# Side-chain replacements in an antibody Fv against ribosomal protein bS20

The target was bS20, a protein of the small subunit of the bacterial ribosome.

Target sequence: MARHKSTEKRDRQSQKKRLSNRSVKSKIRTLTKHVIEALEKGDTETARKALAGAVPAIDKAGGKGIFHKKTASRKVSRLVRKVTAVKT

Starting Fv: VH: EVKLVESGGGLVQPGGSLRLACATSGFTFSDYYMSWVRQPPGKALEWLGFIESKSDGETTEYSASVKGRFTISRDNSQSSLYLQMNTLRAEDSATYYCARELYYGGYFPEYWGQGTLVTVSA VL: DIVMTQSPSSLAVSAGEKVTMNCKSSQSSSEDEEEYLLYAWYQQKPGQSPKLLIYWAIVQASGVPDRFTGSGSGTDFALTISSVQAEDLAVYYCKQSGDSHTFGGGTKLEIK

Predicted structure:
């Protein structure tokens, strides 16, 4: 079965990108979890600091096309609302 | 280190044209939205517009005050942003800043250059 | 067009005092409920370019001291400096980024 070399190269590059995207999404889930855990403990200051780490990662992923830009905006907006809704 | 340097400012007569450049380094330029903001001497900041990243199609958005007269463009191979200003008026006199947006949405100019002065007078 | 009204236009305080400055928009930054927090605060020291302090209304930008806090929602937003330092002398601008992009007129902070 004859294979075109450019097709094989494209397949390897496409697979590498998918694996990298999973790593970024996993990091974002971890950063988001840190915010949520702080909110569950009622520790608003820790939650705000964790938010300052999570938001840039989500924004960067949206800019790189890992998330659609509207999905990234929605993720950030919802996370910010959770932090601002907590009374101290 | 993220660095942005504006150039091309100067004195120009009303009705004239001027092209500003913003040379960038320290980041992958094509990944970012870029914007222009101006500040008349002693006055508030005024957003002028942005241009999208390469992956989002490099489309532009403008404030009403400059739409139709100003054009934002980028050269990703040179990591450079441009502002073409036509039909200049006295009220266009200001310091002009380029800025790198946070990655997404063109909402928040993050890193700013030092600015270049444009003076429109007879 | 959206109008951003900052208050006060200027104030002078002693070092160590708590300062709150306000920003009010004439209408929400977006009709999309998930994007109505598109507000930022910028600091511009004399002779310098603006510096981003706060974005998404409450998120502190990298390298910004903990004394700077953003708050608010809807059309009413505030920047609070918990203990003003001499180096905080600046004009502070709010920015709204929804359907339009509008800076406020600024609040000049002076240290007595």
């Amino acid at each position: 079965m004859a294979r075109h070399k450019s097709t094989e190269k494209r397949d390897r590059q496409s697979q590498k990108k998918r694996l990298s995207n999973r790593s970024v999404k996993s990091k974002i889930r971890t950063l988001t979890k840190h915010v949520i855990e702080a909110l569950e403990k009622g520790d608003t200051e820790t939650a705000r600091k964790a938010l300052a780490g999570a938001v840039p990662a989500i924004d960067k992923a949206g800019g790189k096309g890992i998330f659609h830009k509207k999905t990234a905006s929605r993720k950030v907006s919802r996370l910010v609302r959770k932090v601002t809704a907590v009374k101290t | 280190e993220v660095k942005l340097v504006e150039s091309g400012g100067g004195l120009v007569q009303p009705g004239g044209s001027l092209r500003l450049a913003c040379a960038t380094s320290g980041f992958t330029f094509s990944d970012y939205y870029m914007s222009w903001v101006r500040q008349p001497p002693g006055k508030a900041l005024e957003w002028l517009g942005f241009i999208e990243s390469k992956s989002d199609g490099e489309t532009t958005e403008y404030s009403a005050s400059v739409k139709g007269r100003f054009t934002i463009s980028r050269d990703n191979s040179q990591s450079s942003l441009y502002l073409q200003m036509n039909t200049l008026r006295a009220e266009d006199s200001a310091t002009y800043y380029c800025a790198r947006e946070l990655y997404y949405g063109g909402y928040f100019p993050e890193y700013w250059g030092q600015g270049t002065l444009v003076t429109v007078s007879a | 067009d959206i109008v951003m009204t900052q208050s006060p236009s200027s104030l002078a305080v002693s070092a160590g005092e708590k300062v709150t400055m306000n920003c009010k928009s004439s209408q929400s930054s977006s009709e999309d409920e998930e994007e109505y927090l598109l507000y930022a605060w910028y600091q511009q020291k004399p002779g310098q370019s603006p510096k981003l302090l706060i974005y998404w209304a409450i998120v502190q930008a990298s390298g910004v001291p903990d004394r700077f806090t953003g708050s608010g929602s809807g059309t009413d937003f505030a920047l609070t400096i918990s203990s003003v330092q001499a180096e905080d002398l600046a004009v502070y601008y709010c920015k709204q980024s929804g359907d339009s992009h509008t800076f406020g007129g600024g609040t000049k902070l002076e240290i007595k």

Binder residues carry the prefix H: for the heavy chain or L: for the light chain and are numbered sequentially along each chain; target residues have no prefix. Nothing was measured in a laboratory: every structure and outcome was a computed prediction.

The site was helical and combined a hydrophobic patch (Leu51, Val55, Val76, Val80, Val83) with the acidic Asp59 and many basic residues, including Lys64, Lys69, Arg78 and Arg81. In the starting model, CDR-L2 covered the patch, CDR-H3 lay against Asp59, and CDR-L1 reached Arg81. Each variant was made from and compared with the parent sequence, meaning the best design up to that point.

## Variant 1: L:W56F

L:W56F made predicted binding much weaker. L:Trp56 of CDR-L2 had rested against Ser73, Val76 and Ser77, whereas the phenylalanine variant could not be placed reliably on the target. The smaller ring probably could not cover the same stretch of helix. Tryptophan was retained.

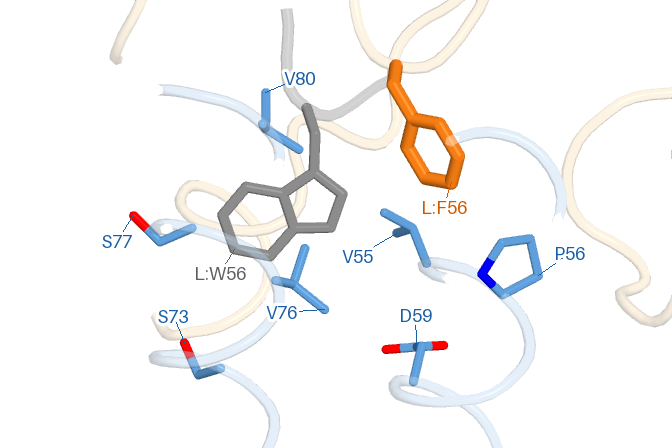
L:W56F near Ser73, Val76 and Ser77, with the old side chain in gray, the new one in orange and target residues in blue. In every panel, a dashed line is a polar contact in that particular model; the discussion ignores those that don't recur across predictions.

## Variant 2: H:Y103G

Taken on its own, H:Y103G appeared to disfavor binding in the model. H:Tyr103 of CDR-H3 had lain against Asp59 and Lys60, and no dependable binding geometry emerged without it. Glycine removes the side chain and loosens the backbone, and either change could have contributed. The replacement was dropped.

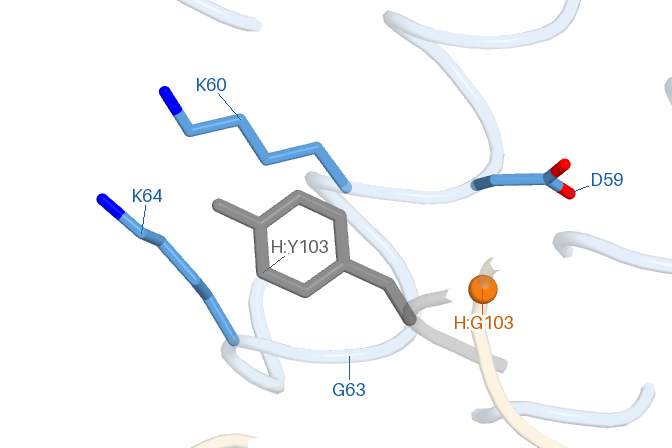
H:Y103G beside Asp59, Lys60, Gly63 and Lys64.

## Variant 3: H:Y104R

What H:Y104R did to predicted binding was weaken it sharply. H:Tyr104 had contacted Asp59, Gly62 and Lys69. Arginine might in principle have paired with Asp59, but it also brought positive charge close to Lys69. Repulsion remained only a possibility, because the modelled complex was uncertain. The parent sequence stood.

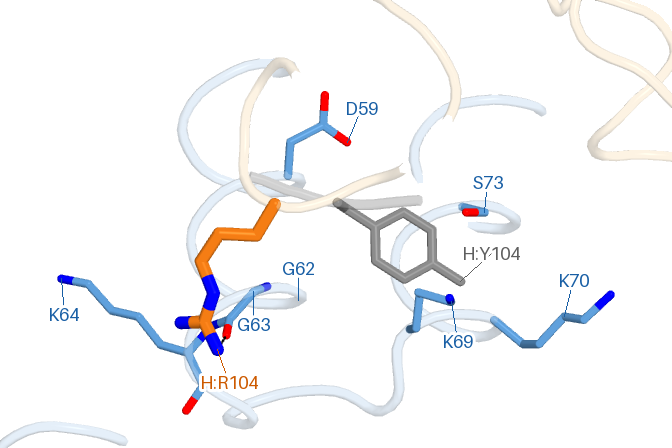
H:Y104R among Asp59, Gly62, Lys64 and Lys69.

## Variant 4: H:Y103T

Swapping in H:Y103T left the Fv a weaker predicted binder, with no well-defined position on the target. Threonine lacks the flexibility of glycine, yet it also fell short, which suggested that lost ring packing against Asp59 and Lys60 was the common cause. Tyrosine stayed.

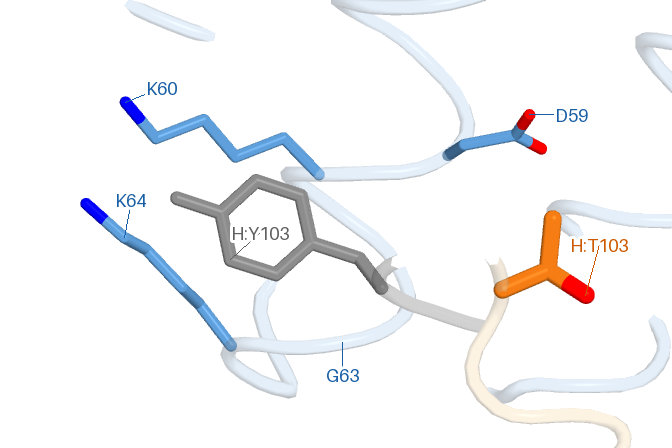
H:Y103T beside Asp59, Lys60, Gly63 and Lys64.

## Variant 5: L:V59P

L:V59P was a large loss for computed binding and was discarded. L:Val59 of CDR-L2 had met Leu51 and Val55 in the hydrophobic patch; the variant gave no trustworthy complex. Proline is also nonpolar, but it restricts the backbone and lacks an amide hydrogen, so it may have distorted the loop.

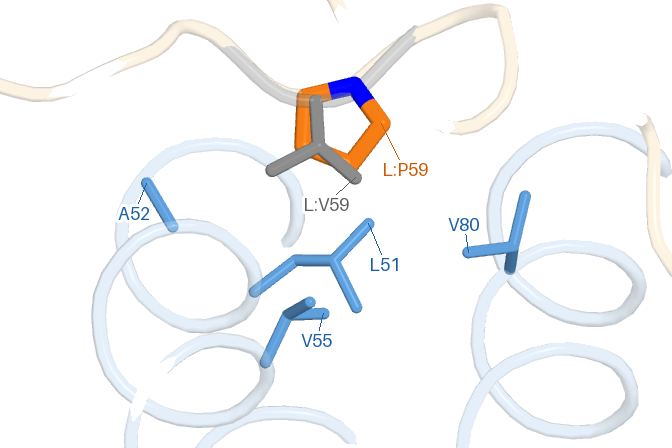
L:V59P laid onto the earlier design's pose, near Leu51, Ala52, Val55 and Val80.

## Variant 6: H:S55Y

For H:S55Y, the prediction was that binding went down. H:Ser55 of CDR-H2 had only grazed Gly63, and the variant's placement was too doubtful for contacts to explain the loss. There may have been too little room for a ring. Serine was kept.

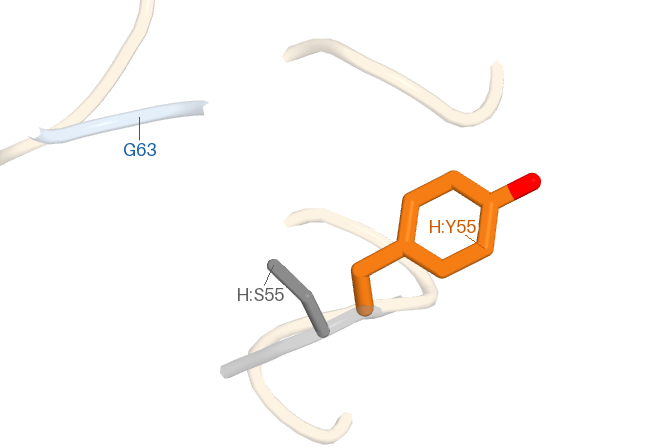
H:S55Y next to Gly63.

## Variant 7: H:Y104L

H:Y104L made predicted binding much stronger. Leucine preserved the packing against Asp59, Gly62 and Lys69, reached Ala72, and formed a backbone hydrogen bond to Asp59. Its neighbor H:Tyr103 gained its own backbone hydrogen bond to Asp59 and settled against Gly63 and Lys64.

Leucine, shorter than tyrosine or arginine and wholly nonpolar, plausibly let the loop sit close enough for its main chain to engage the aspartate. This variant became the parent sequence.

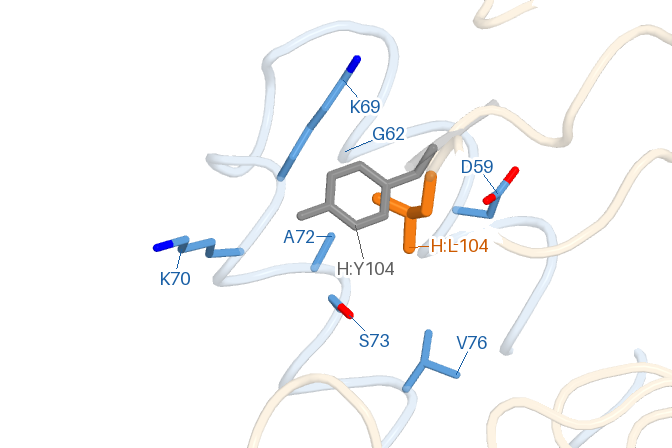
H:Y104L among Asp59, Gly62, Lys69 and Ala72.

## Variant 8: H:L104T

By itself, H:L104T appeared to disfavor modelled binding strongly. Threonine kept the backbone hydrogen bond to Asp59 and added another through its side chain, while H:Leu102 came against the same aspartate. However, packing against Gly62, Lys69 and Ala72 disappeared, and Lys64 lost both its salt bridge to H:Asp31 and its contact with H:Tyr103. The extra hydrogen bond apparently could not replace the nonpolar reach of leucine, which was retained.

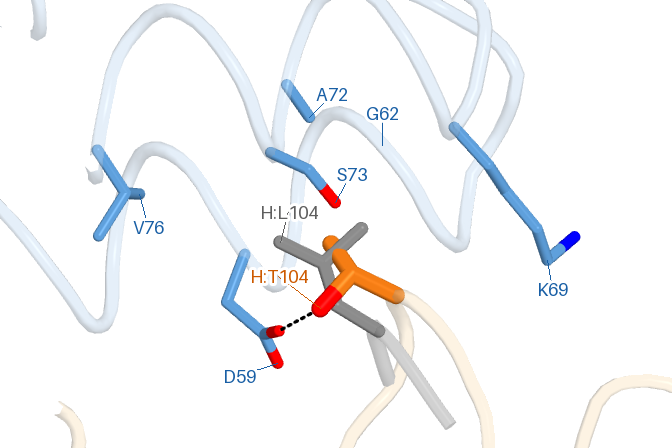
H:L104T among Asp59, Gly62, Lys69 and Ala72.

## Variant 9: L:Y36E

The effect of L:Y36E on predicted binding was to strengthen it. L:Tyr36 of CDR-L1 had lain across Ser77, Val80 and Arg81; glutamate exchanged that packing for a salt bridge with Arg81. Elsewhere, L:Leu37 gained contact with Arg81 and L:Trp56 with Ser73, while H:Tyr103 drew away from Gly63. A complementary charge seemed to suit this basic part of the site better than a ring. The replacement entered the parent sequence.

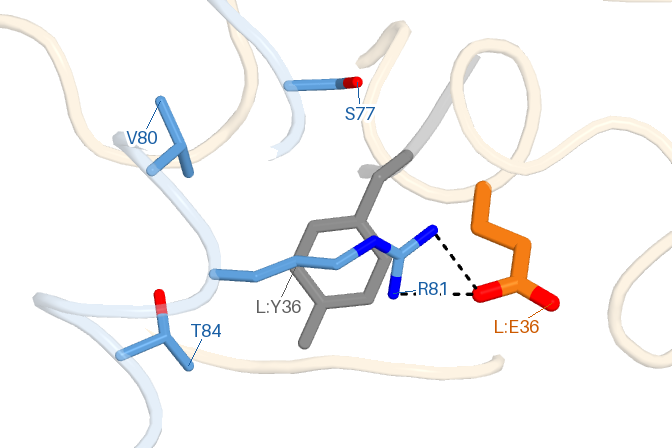
L:Y36E near Ser77, Val80, Arg81 and Thr84.

## Variant 10: H:L104T

Swapping H:L104T into the updated parent sequence left a far weaker predicted binder. Threonine again hydrogen-bonded to Asp59 and this time held Gly62, but it still missed Lys69 and Ala72. H:Tyr103 regained Gly63 but lost Lys64, and the salt bridges from H:Asp31 to Lys64 and from L:Glu33 to Arg78 were broken. A similar result in a second background supported the inference that threonine was too short or too polar. Leucine remained.

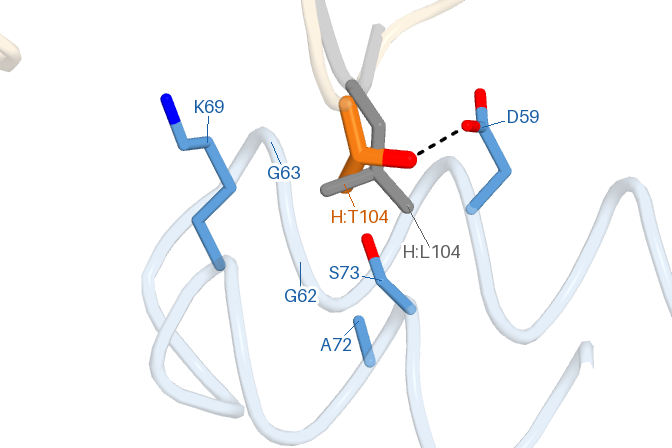
H:L104T near Asp59, Gly62, Gly63, Lys69 and Ala72.

## Variant 11: H:Y107R, L:E35Q and L:A57L

Together, H:Y107R, L:E35Q and L:A57L were a gain for computed binding. H:Tyr107 of CDR-H3 had only brushed Ser73, whereas the long, flexible arginine formed a hydrogen bond to it. Neither L:Glu35 nor L:Gln35 engaged the target consistently, and L:Leu57 just reached Thr84, which alanine had not.

L:Glu34 also traded packing against Ser73 and Arg74 for a hydrogen bond to Ser73, L:Trp56 lost Ser73, and H:Tyr103 recovered Gly63. The new bonds to the serine may have helped, but no single replacement could be credited. All three were carried forward.

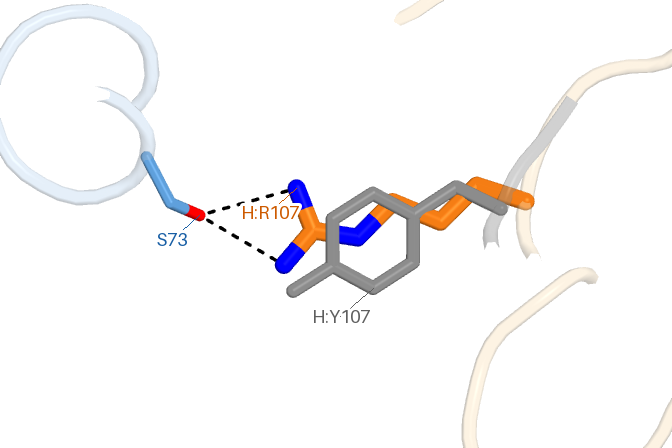
H:Y107R next to Ser73.

## Variant 12: L:L37D

For L:L37D, the prediction was that binding stayed roughly flat. L:Leu37 had rested on Ser77, Val80 and Arg81. Aspartate formed a salt bridge with Arg81 instead, and H:Leu104 lost a contact with Ser73. The new charge pair probably just offset the lost packing, and the parent sequence was unchanged.

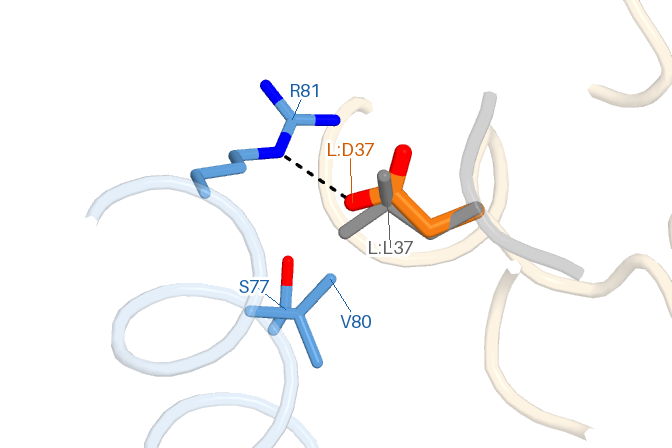
L:L37D beside Ser77, Val80 and Arg81.

## Variant 13: H:L102K, H:Y103G and H:L104H

H:L102K, H:Y103G and H:L104H jointly made predicted binding weaker. H:Lys102 skimmed Pro56 and Asp59, remaining as marginal as the leucine before it. H:Gly103 gave up the packing of tyrosine, while H:His104 held Gly62 and Lys69 and hydrogen-bonded to the backbone of Lys69. H:Glu52 gained a salt bridge with Lys69 as H:Asp31 lost the one with Lys64.

Both backbone hydrogen bonds to Asp59 vanished, a likely cause of the decline. H:Y103G had been unfavorable alone, but the contributions could not be separated here. None was kept.

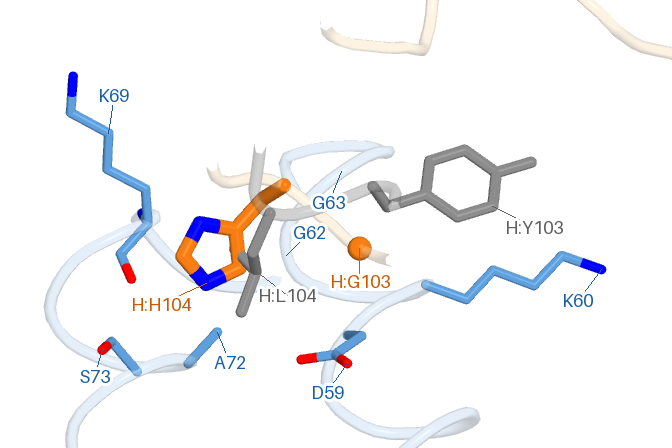
H:L104H and H:Y103G near Asp59, Lys60, Gly62 and Lys69.

## Variant 14: L:L57F

Taken alone, L:L57F appeared about neutral for modelled binding. Phenylalanine lay firmly against Thr84, which leucine had scarcely reached, so extra contact at this end of the site seemed to be worth little. Leucine stayed.

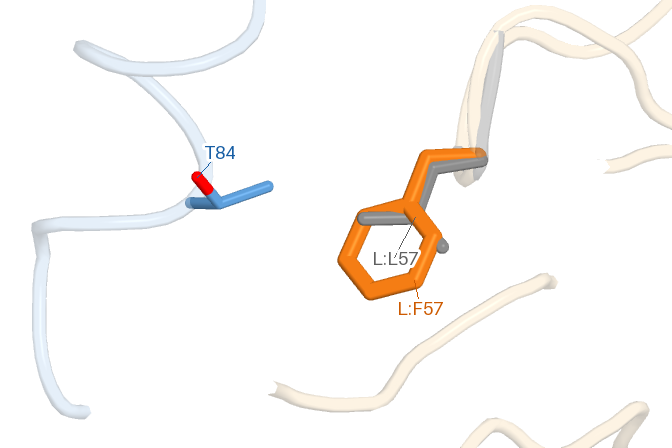
L:L57F next to Thr84.

## Variant 15: H:D56W, L:E33Y and L:E36Q

What H:D56W, L:E33Y and L:E36Q did to predicted binding was leave it much as it was. H:Trp56 kept the packing of aspartate against Lys69 without its salt bridge. L:Tyr33 leaned on Arg81, replacing a salt bridge to Arg78 and a backbone hydrogen bond to Arg81. L:Gln36 let go of Arg81, and H:Leu104 lost Ser73.

The contacts did not explain why removing these charge pairs cost so little, although the aromatic rings may have compensated. The set was not adopted.

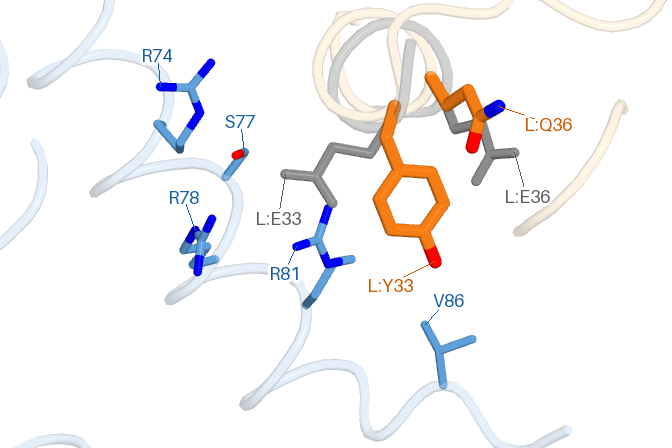
L:E33Y and L:E36Q near Arg74, Ser77, Arg78 and Arg81.

## The final design and the preferences of bS20

The best design was variant 11, which carried H:Y104L, H:Y107R, L:E35Q, L:Y36E and L:A57L. Its interface was modelled with confidence, and its predicted binding was far stronger than that of the starting Fv.

Final sequence: VH: EVKLVESGGGLVQPGGSLRLACATSGFTFSDYYMSWVRQPPGKALEWLGFIESKSDGETTEYSASVKGRFTISRDNSQSSLYLQMNTLRAEDSATYYCARELYLGGRFPEYWGQGTLVTVSA VL: DIVMTQSPSSLAVSAGEKVTMNCKSSQSSSEDEEQELLYAWYQQKPGQSPKLLIYWLIVQASGVPDRFTGSGSGTDFALTISSVQAEDLAVYYCKQSGDSHTFGGGTKLEIK

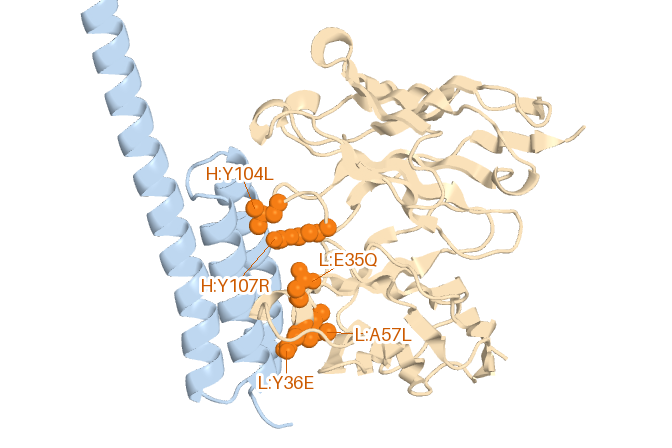
The whole final complex, with the target in pale blue, the binder in pale orange and the side chains that differ from the start as orange spheres.

The predictions favored a CDR-H3 with its backbone hydrogen-bonded to Asp59, a tyrosine at H:103 lying along Lys60 and Lys64, and a medium-sized nonpolar leucine at H:104 reaching Lys69 and Ala72. Over the hydrophobic patch they favored keeping the large ring of L:Trp56 and the aliphatic L:Val59. L:Ile58 also sat there but was never varied.

Around these anchors, the models preferred glutamate to tyrosine at L:36, facing Arg81. A hydrogen-bond donor for Ser73 at H:107 was supported only as part of a combination. Despite the basic surface, salt bridges were an unreliable guide, since variants that added or removed them could come out level.

The changes to avoid, by prediction, were small residues at H:103, arginine or threonine at H:104, a smaller ring at L:56, proline at L:59 and a bulky tyrosine at H:55.